# Tuning an antibody against a Paenibacillus HPr domain

The target was an HPr domain-containing protein from Paenibacillus: MKALKITMQTDGFPVLFAKQLSQAAAAYTSEIRIIWEERNIISDVKSILGLMALEVKKGTVLTLTFDGSDEEQAMELEKLFE

The starting antibody Fv, with heavy chain (HC) and light chain (LC) each numbered sequentially: VH: QVQLQESGPGLVKPSETLSLTCTVSGGSISSSDFAWGWIRQPPGKGLEWIGSILYGEITYYNPSLKSRVTISVDTSKNQFSLKMNSMTAADTAVYYCARRAALELSPEVDLYALVLAYWGQGTLVTVSS VL: QSALTQPPSVSGAPGQRVAISCTGSSANIGADNSVHWYQQLPRTAPKLLIYGNSKRPSGVPDRFSGSQSGTSASLVITGLQPEDEADYFCQSFDSSLGAKVFGTGTKVTVL

Here is the predicted structure of the unmutated complex.
């Protein structure tokens, strides 16, 4: 399993970003999770509904986790948060 | 079914280092969505979170204990451990290891809560001269 | 000082209702950080009782309920039974401390 931290560049996950991110994540077989550690909430990055429900603010630090045979390749998703 | 068991010395002298190990069975310690933690309870008192190790490498420590605590993982033995330096009588407690789990919060929006759902039986550590 | 304060004890007769308060602050419960509740029977490890303010894990009877309002939370036990005699702890995250925090604990006595 691999993990990294990202910082939100937007308030929440606008529907177009949630769709882009979830579709990019769906190309990988790994389980890909996004975790708001301060609030103890976890969502599946492949779920548009889960992403949009987080209601984070710009500047919120979240943890991405990647677990599967392609977990190292899936870490490229970090680029979408730049 | 994942099970956790604490092991280590029941007695530690003042100023020495406590070393505890939690052995995980029925599952891999490298499983993706869980954190592994240590909690303690002085006799007749409340619970104190010591710290957690997330994903085998990211650690969070209680700031009140941070200077004395190290949590680490040994994947080859399916274990995680606690080291606590400079023990005093105030550190006498039952020490628990625990696993975080993701439990459903809202099915309509695919949200989950991260909760300390599985606990070991605890091990008493006494600090005495 | 504990970040989450509970009454030291509450009591009730079998079949009665008891409530346990968990008083926090704007840094923990008031920051929308969820409250979880644990039951600790004598000489045993804590067991998760309520999570996410009000959710019951599988196997927990519906006579246990949790709620949150403002900076406080409450655990209610209805139809109190002798096996409910235990210590109860609330738990949340404190954003200013950067730590998981447990309440001071409440002993429930069944009369």

All structures and binding changes here were computed predictions, not measurements.

## The heavy-chain loops

Round 1 combined HC I58->F, D110->G and A113->L. HC I58, in CDR-H2, had grazed target A3. In CDR-H3, HC D110 had hydrogen-bonded to target S47, and HC A113 had just reached target N40. With these mutations, engagement was predicted to be enhanced, and the variant became the template, the design on which further mutations were built.

HC F58 now rested against target K5 and HC L113 against N40, while HC G110 lay lightly along I42, S43 and D44. Target S47 bonded to the HC V109 backbone instead, and LC D32 gained a salt bridge to target R39, though HC Y60 lost its contact with E37. Larger nonpolar side chains and a flexible glycine may have improved the fit, but their contributions could not be separated.

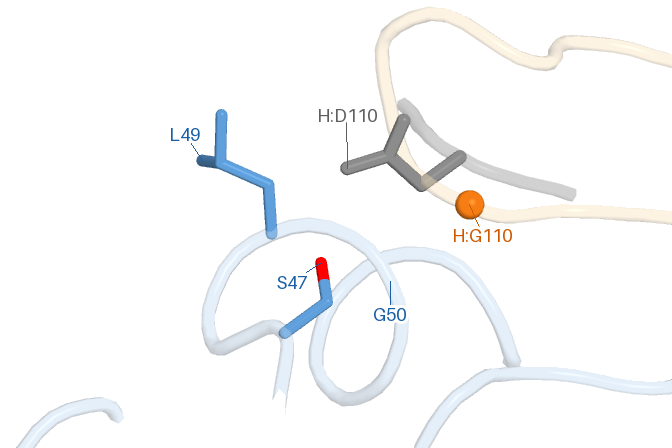
HC D110->G near target S47, L49 and G50, with the old side chain gray, the new one orange and target residues blue. These views use one predicted model apiece and draw its polar contacts as dashes; the description keeps to bonds found in a majority of the models.

Round 2 tried HC F58->G, HC G110->V and LC F93->W. The old residues had touched, respectively, target K5, the I42 to D44 stretch and, faintly, E38. Once this variant was considered, binding was expected to fall far below the template's. The model could not place the antibody reliably, so there were no new contacts to read. Losing a ring, restricting the loop with a branched valine or crowding E38 could each have contributed.

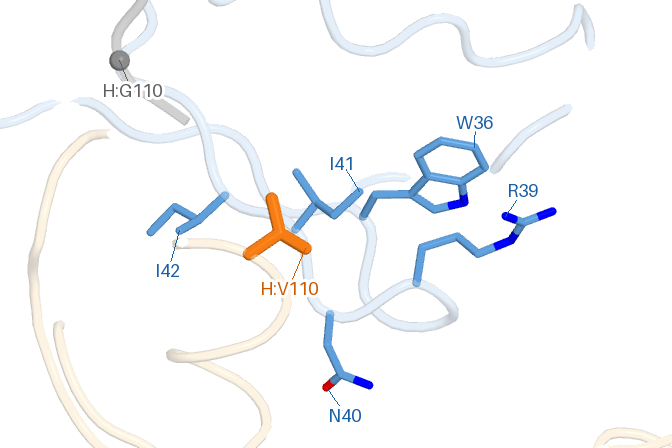
HC G110->V laid onto the template's pose, with target W36, R39, N40, I41 and I42.

Round 3 brought HC S32->H, F34->L and L111->W. In CDR-H1, HC S32 had brushed target M1 and D67, and HC F34 had no stable contact. HC L111, in CDR-H3, had sat against target S43 and A53. After these mutations, the predicted affinity was lower.

Yet HC H32 hydrogen-bonded to target D67, and HC W111 added contacts with I41 and L54 and a hydrogen bond to the G50 backbone. HC L34 still had no steady partner. The extra contacts did not explain the decline, and no single mutation could be blamed.

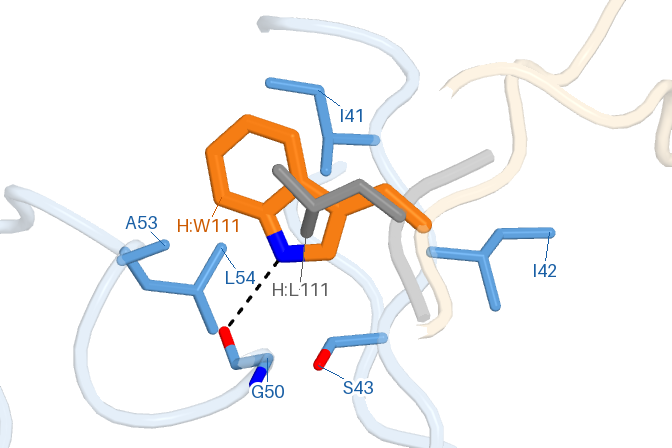
HC L111->W among target I41, I42, S43, G50, A53 and L54.

Round 4 changed HC D33->W, HC Y55->S, HC Y112->V and LC S95->H. HC D33 had skimmed target M1, and LC S95 had skimmed E38. HC Y55 had covered target M1, A3, T63 and T65 and hydrogen-bonded to E37, while HC Y112 had met I42 through both packing and a backbone hydrogen bond. Assessed by the model, this binder greatly underperformed the template, and no dependable pose emerged. Serine could hardly cover the surface HC Y55 had, making it a plausible culprit, though the other mutations remained suspects.

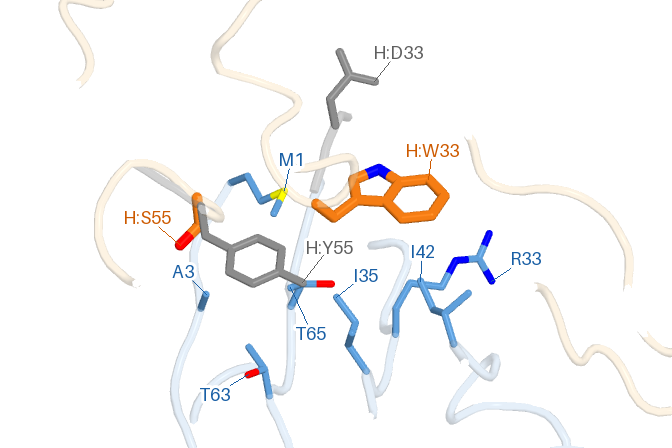
HC D33->W and Y55->S, with target M1, A3, R33, I35, I42, T63 and T65.

Round 5 took HC F34->L alone, at a position with no lasting target contact. Computed against the template, the outcome was about flat for binding, and the mutation was not kept. The leucine also stayed off the target, while HC F58 picked up target L4. This suggested that the loss in round 3 had more to do with the other mutations.

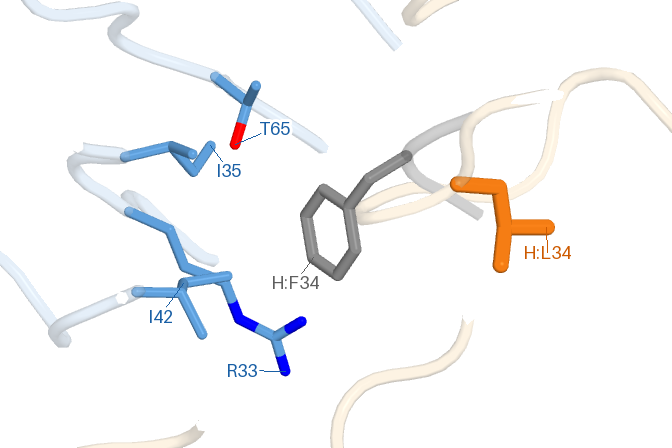
HC F34->L, with target R33, I35, I42 and T65.

## CDR-H3 and its surroundings

Round 6 made only HC L111->F, replacing the leucine that lay against target S43 and A53. With phenylalanine there, engagement was predicted to be impaired. Like the earlier tryptophan, the ring kept those contacts and extended to target I41 and L54. Both aromatic variants touched more of the target and fared worse, so this spot probably suited a smaller, more adaptable side chain, although the contacts showed no clear cause.

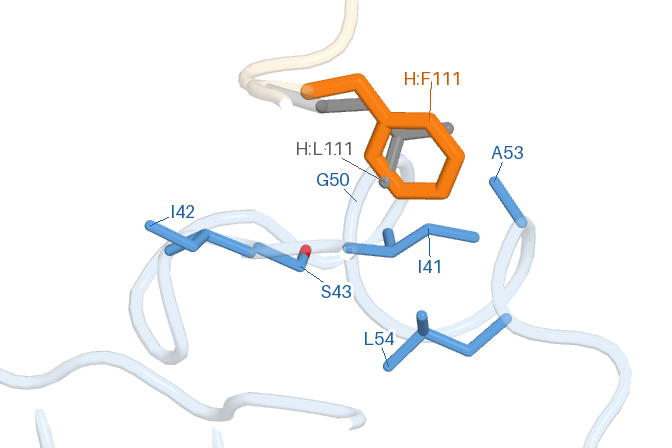
HC L111->F among target I41, I42, S43, G50, A53 and L54.

Round 7 tested HC L114->N. The leucine had nestled against target N40 and I42, with its backbone hydrogen-bonded to that of N40. Once asparagine was in place, binding was expected to decrease sharply, and the model found no convincing arrangement for the complex. Asparagine is close to leucine in size but polar. It probably made a poor cover for target I42 and may have unsettled the backbone pairing beside it.

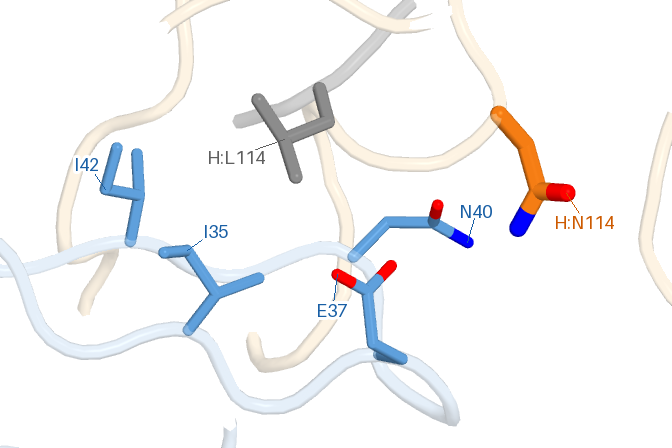
HC L114->N laid onto the template's pose, with target I35, E37, N40 and I42.

Round 8 joined HC F58->S and V109->S with the reversions HC G110->D and L113->A. HC F58 had leaned on target K5, HC L113 on N40, and HC G110 loosely on I42 to D44. HC V109 had touched target L49 and made backbone hydrogen bonds with S47 and G50. After all these changes, the predicted affinity was about the same, and the template stayed.

HC S58, S109 and A113 made only glancing contacts, and the LC D32 salt bridge to target R39 disappeared. HC D110 recovered its hydrogen bond to target S47, and HC L111 shifted from S43 to I41. Those gains may have offset the losses, suggesting that this part of the loop had more than one workable arrangement.

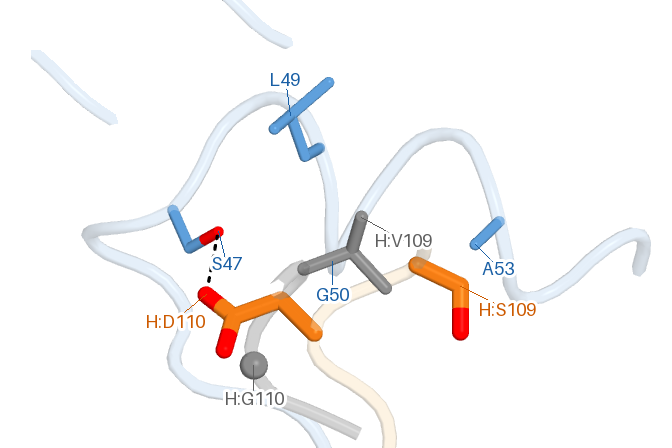
HC G110->D and V109->S near target S47, L49, G50 and A53.

Round 9 introduced HC L54->I, HC G110->L, HC L114->F and LC N33->R. HC L54 had pressed against target E37, and HC L114 had held N40 and I42. HC G110 had been in light contact with target I42 to D44, as had LC N33, in CDR-L1, with E38 and R39. In the model's assessment, the binder underperformed the template.

HC F114 preserved the leucine's contacts and HC L110 reached target D44 and S47, but HC I54 only grazed I35 and E37, and HC L111 lost A53. LC R33 put a positive charge beside target R39. That repulsion was a reasonable suspect, though it was not tested alone.

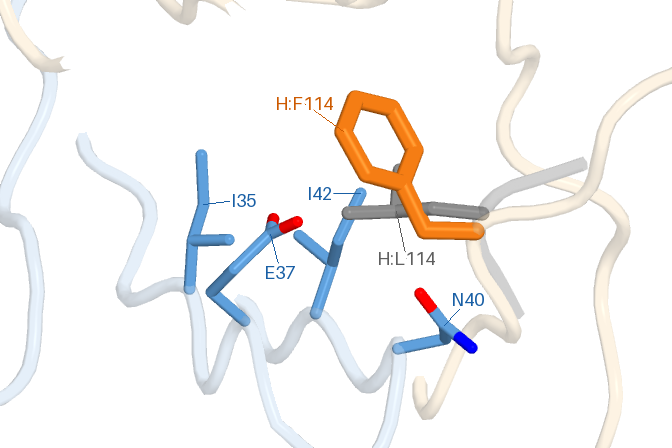
HC L114->F beside target I35, E37, N40 and I42.

Round 10 made HC E104->P, at a CDR-H3 position with no steady contact with the target. Computed against the template, the outcome was strongly positive for binding, and this variant became the new template.

The proline did not engage the target either. Elsewhere, HC R100 gained a hydrogen bond to target N40 and HC G110 paired with the D44 backbone, while HC L111 lost its packing with A53 and HC Y112 with I42. Proline restricts backbone motion, so it may have held the long loop in a shape suited to the target's strand. Removing a negative charge could also have helped.

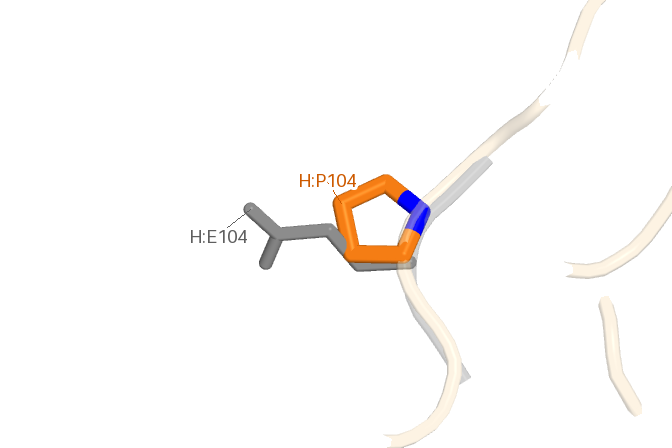
HC E104->P, with no target residue near enough to be drawn.

Round 11 tried HC V109->L. The valine had lain against target L49 and G50, with backbone hydrogen bonds to S47 and G50. With leucine there, engagement was predicted to be preserved, and the template was unchanged. Both the hydrogen bonds and the L49 contact survived. As the serine in round 8 had hinted, side-chain identity seemed to matter little here.

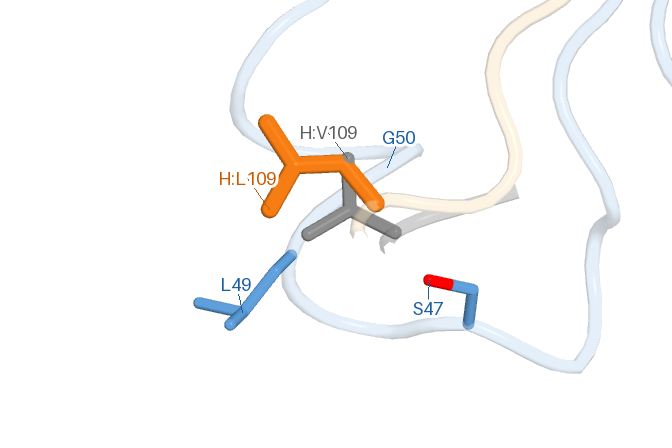
HC V109->L near target S47, L49 and G50.

## Around target E37, E38 and R39

Round 12 tested LC F93->Y in CDR-L3, where the phenylalanine had rested on target E38. Once the tyrosine was considered, binding was expected to stay level with the template's, so it was not adopted. Its contact with E38 was lighter, and HC Y55 slipped off target I35. The added hydroxyl apparently found nothing useful to do.

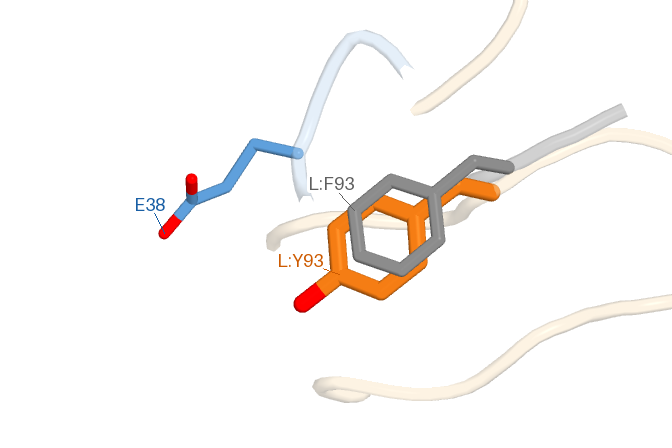
LC F93->Y next to target E38.

Round 13 combined LC F93->Y with LC S95->D, HC S32->G and HC A101->V. LC F93 had sat on target E38, which LC S95 had only brushed. HC S32 had grazed target M1, and HC A101 had no regular partner on the target. After these mutations, the predicted affinity was higher, and all were carried into the new template.

LC D95 formed a salt bridge with target R39, and LC Y93 lay against E38. HC G32 and V101 made no new contacts, but HC L54 settled onto target I35 and T63, and HC F58 reached L4. Either the charge pair or an indirect adjustment of the heavy-chain loops could have accounted for the gain.

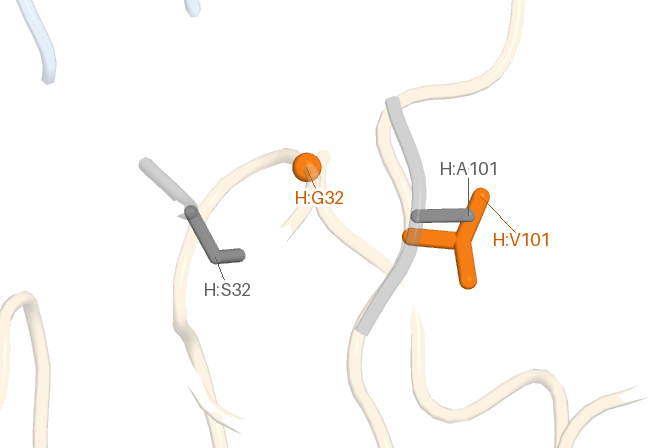
HC S32->G and A101->V, with no target residue close enough to be drawn.

Round 14 changed HC S52->T, HC Y60->F, LC Y93->Q and LC K100->E. HC S52 had just reached target E37, HC Y60 had leaned on it, and LC Y93 had covered E38. LC K100 had formed a salt bridge with target E37 and a hydrogen bond with N40. Assessed by the model, this binder fell far short of the template.

HC T52, HC F60 and LC Q93 kept their predecessors' contacts. LC E100, however, set a negative charge next to target E37, and the salt bridge from HC R100 to E37 vanished too. The charge reversal was the likeliest cause, though it was not isolated.

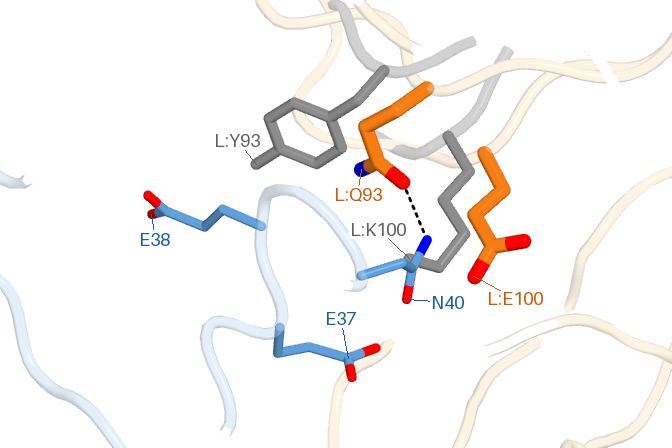
LC Y93->Q and K100->E near target E37, E38 and N40.

Round 15 made LC D95->L, replacing the aspartate that was salt-bridged to target R39. Computed against the template, the outcome was essentially flat for binding, and the aspartate stayed. The leucine had no steady contact, so the bridge appeared dispensable, perhaps because water competed for both charges. Since LC F93->Y alone had also been neutral, the gain in round 13 may have come from HC G32, HC V101 or the combination.

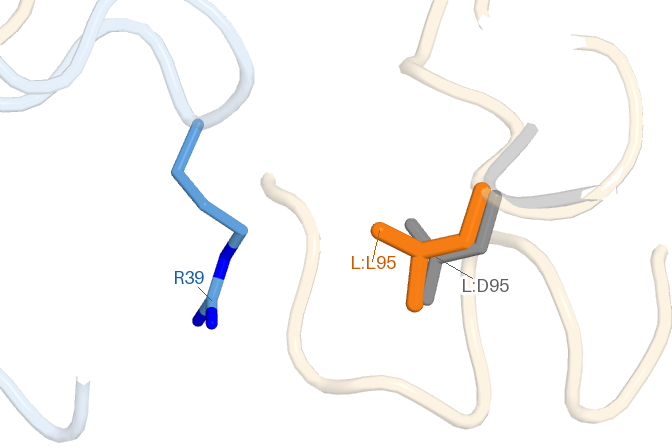
LC D95->L near target R39.

## The whole interface

The best design was the template from round 13, with a confidently modelled interface and far better predicted binding than the start. It carried HC S32->G, I58->F, A101->V, E104->P, D110->G and A113->L, plus LC F93->Y and S95->D.

Its sequence was: VH: QVQLQESGPGLVKPSETLSLTCTVSGGSISSGDFAWGWIRQPPGKGLEWIGSILYGEFTYYNPSLKSRVTISVDTSKNQFSLKMNSMTAADTAVYYCARRVALPLSPEVGLYLLVLAYWGQGTLVTVSS VL: QSALTQPPSVSGAPGQRVAISCTGSSANIGADNSVHWYQQLPRTAPKLLIYGNSKRPSGVPDRFSGSQSGTSASLVITGLQPEDEADYFCQSYDDSLGAKVFGTGTKVTVL

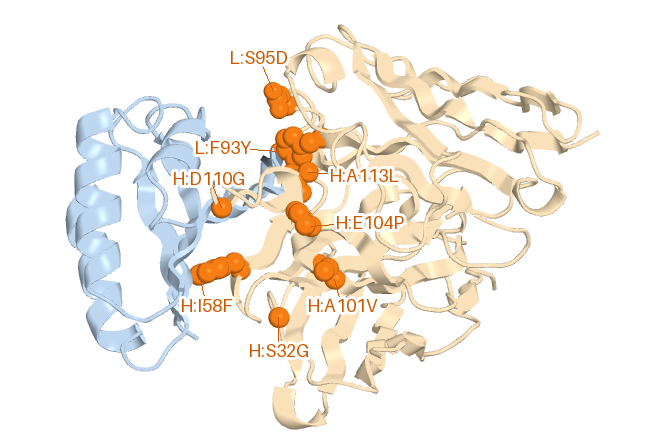
The final complex, with the target pale blue, the binder pale orange and side chains that differ from the start as orange spheres.

The predictions favored a CDR-H3 that paired its backbone with target N40, I42 and D44 through HC L114, Y112 and G110. They favored a nonpolar side chain at HC 114, leucine over aromatics at HC 111, and proline at HC 104, away from the target. Around target E37, they favored positive charges at HC R100 and LC K100. HC Y55 and F58 covered the patch formed by target M1, A3, K5, T63 and T65, though the evidence for needing those rings came only from combined mutations and was mixed for HC 58.

HC 34, HC 109 and LC 95 tolerated the substitutions tested alone, and LC 93 accepted phenylalanine or tyrosine. The predictions argued against asparagine at HC 114 and bulky rings at HC 111 and, more tentatively, against shrinking HC Y55 or placing like charges beside target E37 or R39.